# Tuning a nanobody against a DUF6950 protein

A serine near the end of a helix sits in the middle of this binding site, offering both a small side chain and an exposed backbone. It belongs to the target, a DUF6950 domain-containing protein from Sphingomonadales.

Target sequence: MTLADRARATGTVIERFRDKPFAWDTTGNCIHLSHKQAKALKVKVPTVPKFRTPLGARKALKKMGFDTLEGLMDSMFPRIAPARMIVGDIGMVPGEAPFNALVVSVGGGKVVGWHGADLSRLQNIALSKADFVAAWAVGRLPL

Starting nanobody (VHH): EVQLVESGGGVVQPGGSLRLSCVASRIDVSDSSMAWYRQTPGNQRDWLATIFEGGEQNYADSVKGRFTVSRDNAKNTVYLQMNSLRPEDTALYYCRDVNSDYWGQGTLVTVSS

Backbone model:
Amino acid sequence: MTLADRARATGTVIERFRDKPFAWDTTGNCIHLSHKQAKALKVKVPTVPKFRTPLGARKALKKMGFDTLEGLMDSMFPRIAPARMIVGDIGMVPGEAPFNALVVSVGGGKVVGWHGADLSRLQNIALSKADFVAAWAVGRLPL
Amino acid sequence: EVQLVESGGGVVQPGGSLRLSCVASRIDVSDSSMAWYRQTPGNQRDWLATIFEGGEQNYADSVKGRFTVSRDNAKNTVYLQMNSLRPEDTALYYCRDVNSDYWGQGTLVTVSS
């Protein structure tokens, strides 16, 4: 998949989610965003289990064999330094319990996700300003 | 179809070591992402470690520093080196191709005094 292909696929996913308010009981959350992003890059990933609450999501994650969302990501994608993300990669920033928040790299030194005070839609975050917990290479070899 | 055959399980005392092997056929482990899981009776399989195509390795917190995943491309084999074993590591251990639903039959590890 070329860089241009990654950019087009990522743009399509972001436009699908851009105006969705954050909610656990809809597709408007970082778990569904990240799942759609991985599929758009042609990565085979598990079906998102049913959940309607943060506790339900945590229980579903445990049933899949993971204690944390970081563990699920680690099982599927190699970790990289956040500065090495390219368009289509996924990062993680601090979030409200029980989960840190997944964000999508859109290129141009930016990531996109539900972040900050306004969760009514996706927000752009400068990569240099984000306090990354982790980052992963999605659908590609690192480097 | 992909075939994965785990071996190297056995009985070991706490603090001991074992090396598990997963021999693969119909895939090339050098071009695959391969993972280890374990399962206790009545519970789901728990992820332990993944070795990626590029050689990067990720570990679950419960085994980090004690377990090491590796591969030998000439033997088409993936290994799990388990050190400092504890009674709670007693389980059936499986390897898996990350991109498929195929699992091996598992190899039993028992850690007891």

Numbering is sequential along each chain, not by an antibody scheme. All structures and binding outcomes here are computed predictions, not measurements.

That serine is the target's Ser75. The binder's CDR2 lies along it and its neighbours, Asp74 to Pro78. In the binder's framework, Gln44 hydrogen-bonds to the backbone of target Lys62 and touches Lys63. Binder Trp47 forms a backbone-to-backbone hydrogen bond with target Gly65 and rests against Phe66, Gly71, Asp74 and Ser75.

Each variant is built on, and compared with, the parent sequence, meaning the best design so far. Changes always refer to the binder.

## p.Phe52Leu and p.Gly54Arg

In CDR2, Phe52 covers target Ser75, Met76, Phe77 and Pro78, while Gly54 grazes target Leu141. The predicted outcome is a large loss of binding. Arg54 leans on Leu141 and binder Asn99 meets target Lys44, but Leu52 no longer reaches Ser75. Losing the broad aromatic face may matter, though the pair does not separate the effects.

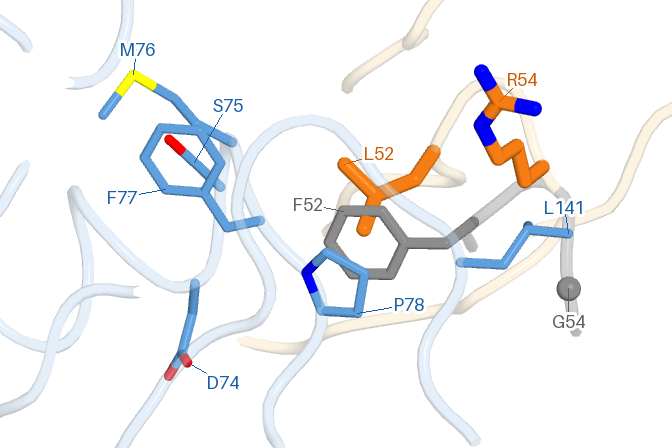
p.Phe52Leu and p.Gly54Arg near target Asp74 to Pro78 and Leu141, with old side chains gray, new ones orange and target residues blue. Throughout, dashed lines are the polar contacts of just the one model drawn; the text goes by what most predictions agree on, which may be fewer bonds.

## p.Asn99Lys

Asn99, in CDR3, only brushes target Lys44. Modelled binding by this variant trails far behind that of the parent sequence. The nanobody sits differently, and Lys99 has no lasting target contact. A long, positive side chain is plausibly unwelcome beside another lysine.

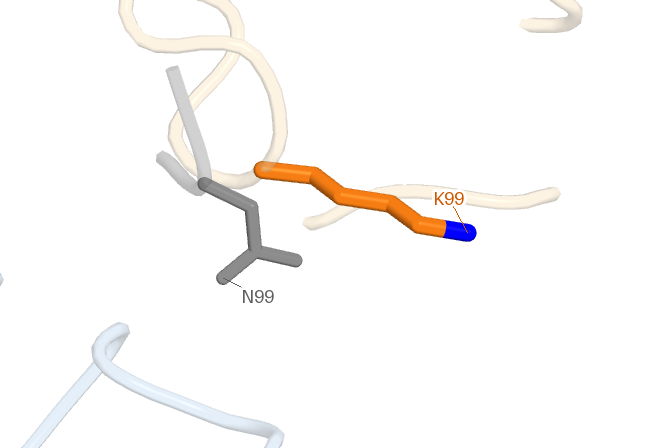
p.Asn99Lys, with the old binder overlaid on the new pose and no target residue near enough to draw.

## p.Phe52Met and p.Glu56Asp

Phe52 spans target Ser75 to Pro78, and Glu56, also in CDR2, lies against target Pro78 and Pro142. This variant is predicted to bind much more loosely. Met52 misses Ser75, and the shorter Asp56 misses Pro142. Either reduction in coverage could contribute.

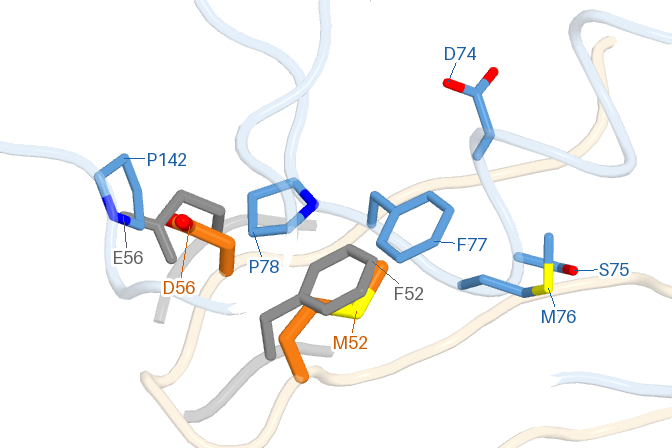
p.Phe52Met and p.Glu56Asp beside target Asp74 to Pro78 and Pro142.

## p.Thr50Ile and p.Phe52Leu

Thr50, in CDR2, nestles against target Ser75 and hydrogen-bonds to its backbone, next to the patch under Phe52. Under these changes, computed affinity drops sharply, and no reliable binding arrangement emerges. Isoleucine keeps threonine's branching without its hydroxyl, and leucine lacks a ring, so both may weaken the hold on Ser75.

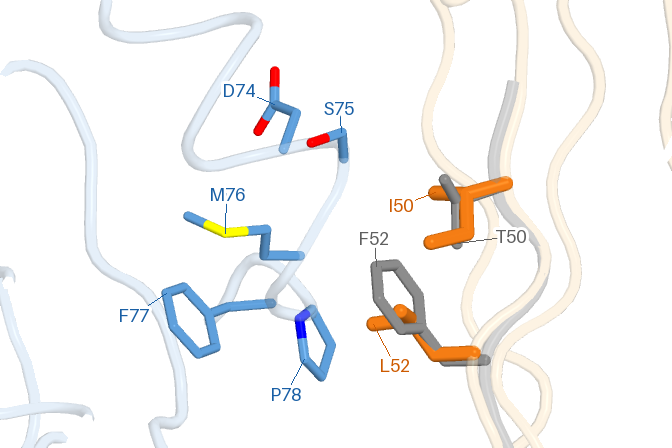
p.Thr50Ile and p.Phe52Leu overlaid on the parent's pose, near target Asp74 to Pro78.

## p.Thr50Gly

This change removes the side chain that meets target Ser75. The predicted result is a major loss of binding, with the nanobody's placement uncertain. Glycine can replace neither threonine's bulk nor its hydroxyl, which suggests that the side chain helps anchor the interface.

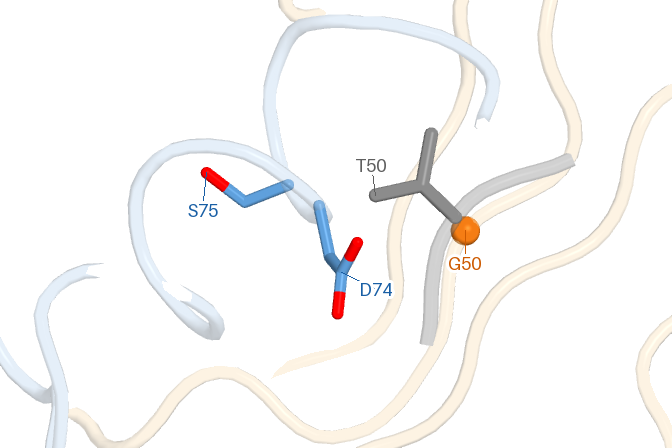
p.Thr50Gly overlaid on the parent's pose, beside target Asp74 and Ser75.

## p.Thr50Lys

The same partner of target Ser75 now becomes long and positively charged. Modelled binding falls far short of the parent's, and no trustworthy complex forms. Lysine can donate hydrogen bonds, but its amine probably lies too far out for a contact that suits a short side chain.

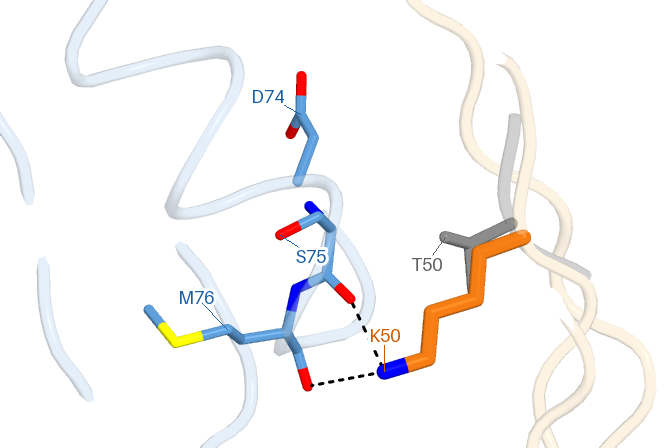
p.Thr50Lys beside target Asp74, Ser75 and Met76.

## p.Thr50Tyr and p.Phe52Tyr

Both CDR2 side chains that touch target Ser75 become tyrosine. The variant is expected to bind far more weakly, and its position is unresolved. Tyr50 carries its hydroxyl on a bulky ring that may crowd the helix. Whether position 52 alone tolerates tyrosine remains open.

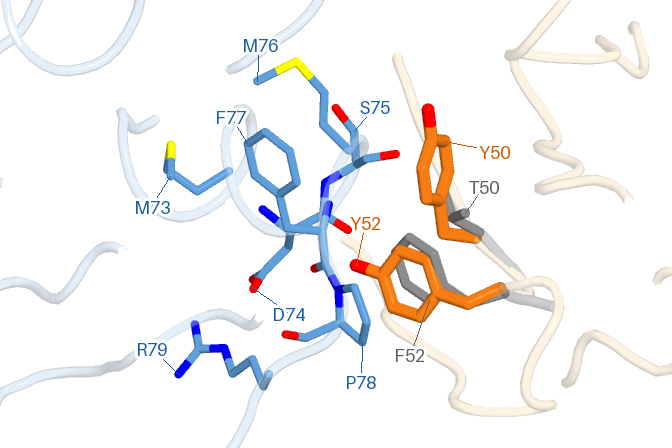
p.Thr50Tyr and p.Phe52Tyr overlaid on the parent's pose, near target Met73 to Arg79.

## p.Gly54Leu and p.Asn58Ser

Gly54 skims target Leu141. Asn58, further along CDR2, touches target Asp74 and hydrogen-bonds to the backbones of Asp74 and Phe77. Predicted affinity goes down steeply, leaving no dependable pose. Serine may be too short to bridge those backbones, or leucine may strain a turn that suits glycine.

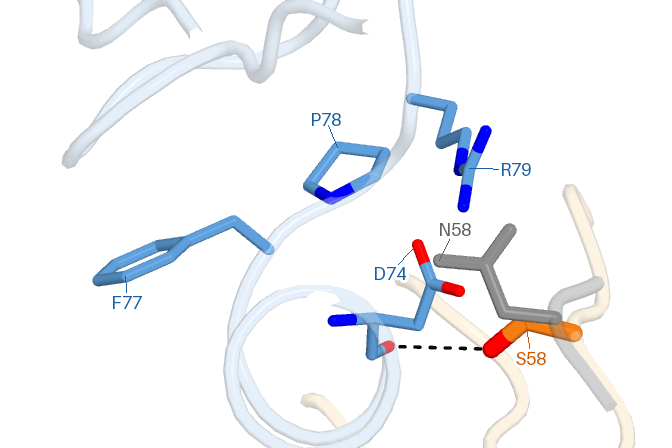
p.Asn58Ser beside target Asp74, Phe77, Pro78 and Arg79.

## p.Phe52Leu

Here only the ring over target Ser75 to Pro78 is replaced. The computed outcome is a large loss of binding, without a convincing complex. This change is therefore costly by itself. Hydrophobicity alone seems insufficient, perhaps because a flat ring covers this patch better than a branched chain.

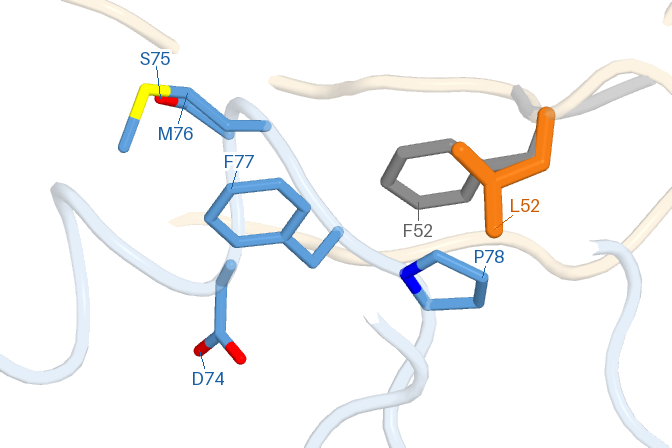
p.Phe52Leu overlaid on the parent's pose, near target Asp74 to Pro78.

## p.Asp28Thr and p.Asn99Ala

Asp28, in CDR1, has no persistent target contact, and Asn99 grazes target Lys44. Predicted binding surpasses that of the parent sequence, so both changes are carried forward.

Ala99 settles against target Lys44 and Val45, and binder Val98 gains target Met76, while binder Trp47 loses target Gly71. A small, nonpolar side chain may let CDR3 approach more closely. Thr28 stays clear of the target, but an indirect contribution cannot be excluded.

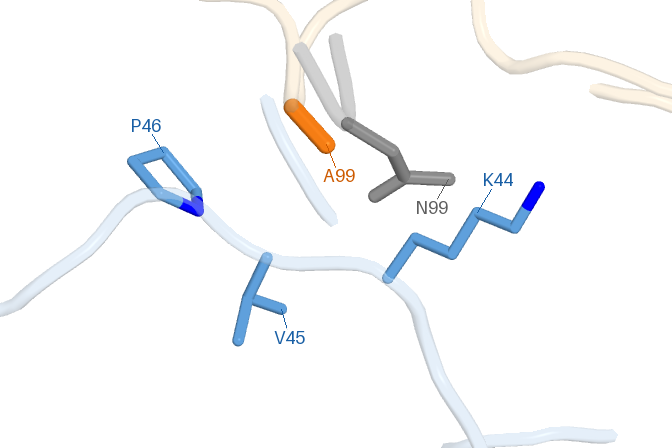
p.Asn99Ala beside target Lys44, Val45 and Pro46, with the old binder overlaid on the new pose.

## p.Glu56Tyr

Glu56 rests against target Pro78 and Pro142. The variant is modelled to bind more loosely than the new parent sequence. Tyr56 keeps both prolines and adds a hydrogen bond to the Pro142 backbone, so the contacts do not explain the decline.

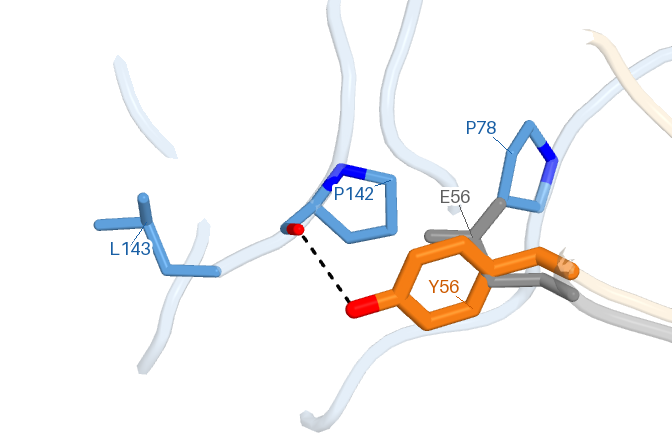
p.Glu56Tyr beside target Pro78, Pro142 and Leu143.

## p.Ser33Arg

Ser33, in CDR1, just reaches target Met76. Under this change, predicted affinity goes up, and Arg33 joins the parent sequence.

Arg33 hydrogen-bonds to the backbones of target Lys44 and Met76, although binder Ala99 loses target Val45. Arginine is long and carries several hydrogen-bond donors, which probably lets it link two separate stretches of the target that serine cannot span.

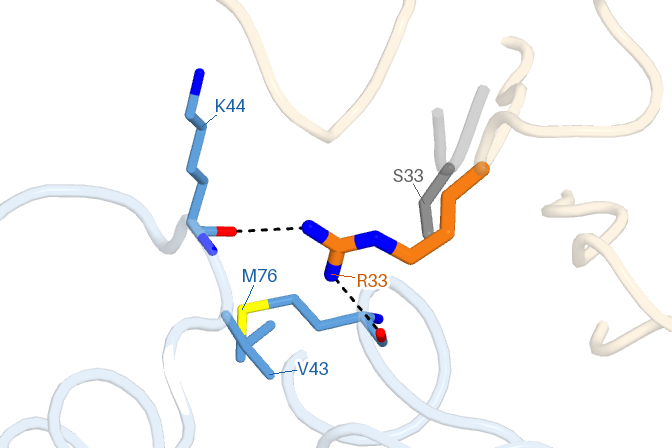
p.Ser33Arg beside target Val43, Lys44 and Met76.

## p.Asn58Lys

Asn58 bridges the backbones of target Asp74 and Phe77. The predicted outcome is a loss of binding. Lys58 still touches Asp74, but gives up the hydrogen bonds and brings positive charge close to target Arg79, both likely costs.

Elsewhere, binder Glu56 leaves both target prolines. A new salt bridge from binder Asp46 to target Lys62, and renewed contact between binder Ala99 and target Val45, apparently do not compensate.

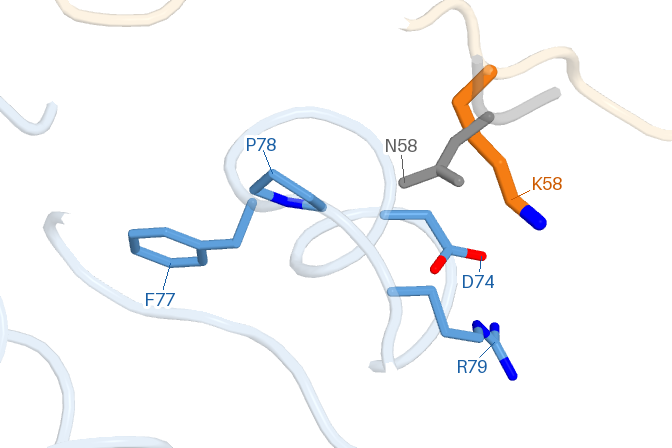
p.Asn58Lys beside target Asp74, Phe77, Pro78 and Arg79.

## p.Asn58Met

The same bridging amide becomes an uncharged, nonpolar side chain. Computed binding trails that of the parent sequence. Met58 lies against target Asp74 and Arg79 without the backbone hydrogen bonds. Since a neutral replacement also fares worse, those bonds are the likelier common explanation than charge repulsion.

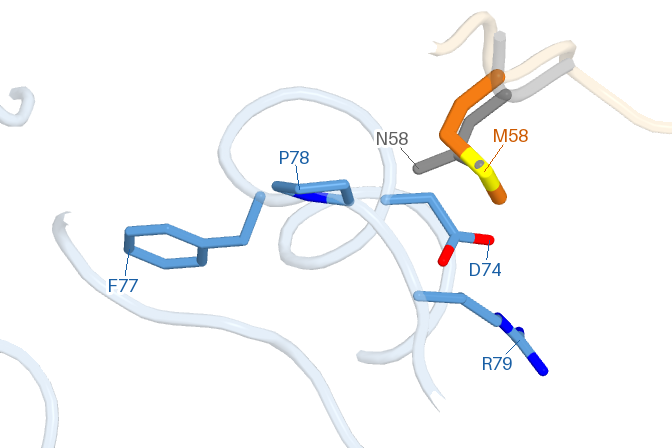
p.Asn58Met beside target Asp74, Phe77, Pro78 and Arg79.

## p.Phe52Leu and p.Glu56Asp

Phe52 and Glu56 share target Pro78 and extend to Ser75 and Pro142, respectively. This variant is predicted to bind much more loosely, with no credible placement. Leu52 was costly alone in the starting design and could account for this, leaving the role of Asp56 unclear.

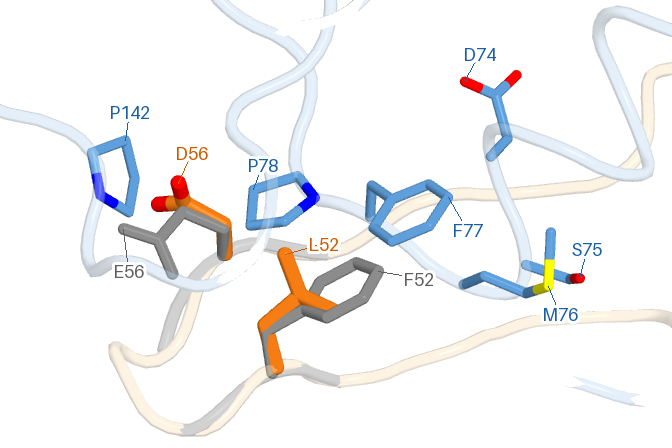
p.Phe52Leu and p.Glu56Asp overlaid on the parent's pose, near target Asp74 to Pro78 and Pro142.

## p.Ser32Ala and p.Glu56Tyr

Ser32, in CDR1, makes no steady contact, while Glu56 meets target Pro78 and Pro142. Modelled affinity goes down. Ala32 remains away from the target, and Tyr56 touches both prolines, now without the extra hydrogen bond. The result agrees with the earlier tyrosine variant, and again the contacts offer no clear cause.

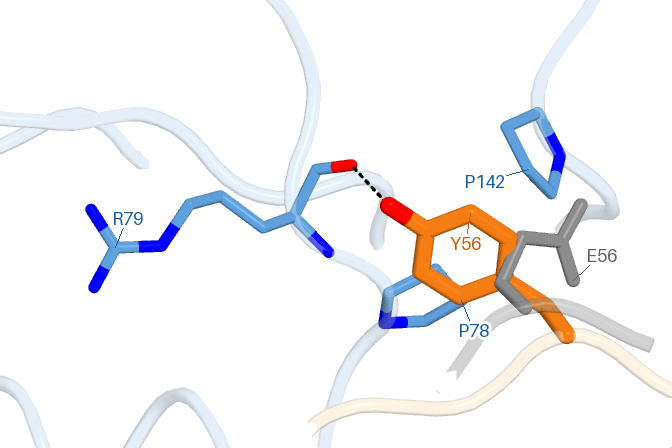
p.Glu56Tyr beside target Pro78, Arg79 and Pro142.

## p.Thr50Ile and p.Phe52Gly

Thr50 bonds to the backbone of target Ser75, and Phe52 covers Ser75 to Pro78. The predicted outcome is a severe loss of binding, and the complex cannot be modelled with confidence. Removing both hydroxyl and ring probably strips CDR2 of much of its grip.

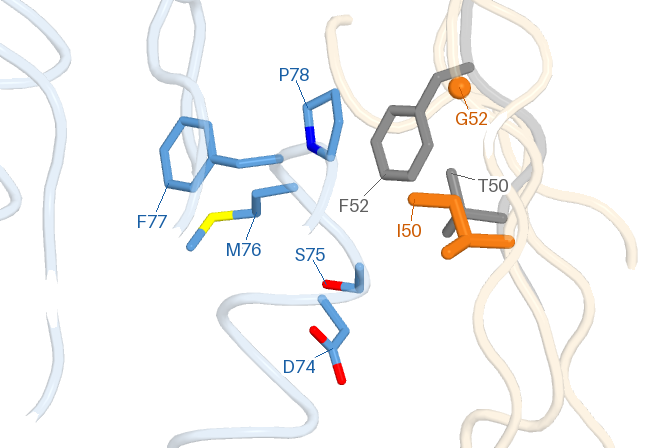
p.Thr50Ile and p.Phe52Gly near target Asp74 to Pro78.

## p.Thr50Asp and p.Gly54Asn

Thr50 holds target Ser75, and Gly54 lies lightly against target Leu141. Computed binding falls far below the parent's, with no well-defined arrangement. Charged aspartate cannot donate a hydrogen bond as threonine does, and it may be repelled by target Asp74. The effect of Asn54 is not isolated.

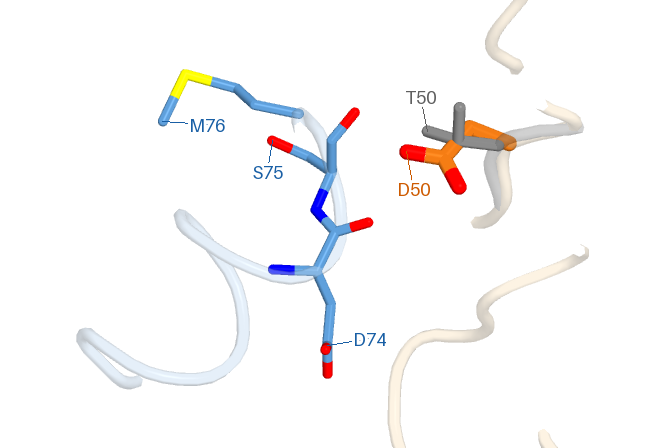
p.Thr50Asp overlaid on the parent's pose, beside target Asp74, Ser75 and Met76.

## The resulting design

The best design combines p.Asp28Thr, p.Ser33Arg and p.Asn99Ala. It is predicted to bind far better than the starting nanobody, through a confidently modelled interface.

Final sequence: EVQLVESGGGVVQPGGSLRLSCVASRITVSDSRMAWYRQTPGNQRDWLATIFEGGEQNYADSVKGRFTVSRDNAKNTVYLQMNSLRPEDTALYYCRDVASDYWGQGTLVTVSS

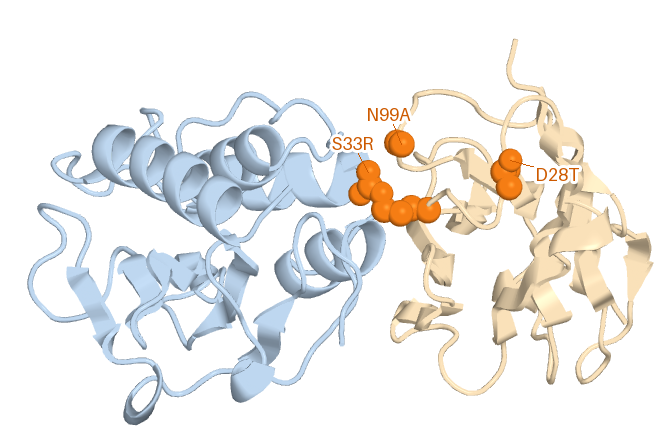
The whole final complex, with the target pale blue, the binder pale orange and the changed side chains as orange spheres.

## What this target wants

The predictions favor a binder that hydrogen-bonds to the target's exposed backbone with side chains of suitable reach. That means a short hydroxyl, Thr50, for target Ser75; an amide, Asn58, for target Asp74 and Phe77; and a long donor, Arg33, for target Lys44 and Met76. Binder Gln44 and Trp47 add backbone bonds to target Lys62 and Gly65, though neither is varied here.

Around these bonds, the predictions favor the ring of Phe52 over target Ser75 to Pro78, and glutamate over tyrosine at binder position 56. A small residue at binder position 99 appears to suit target Lys44, although Ala99 is only seen together with Thr28. Gly54 is never changed alone, so its importance is uncertain.

On this evidence, avoid replacing binder Thr50 or Phe52, trading away the hydrogen bonds of Asn58, or placing lysine at binder position 58 or 99, near the target's own positive charges.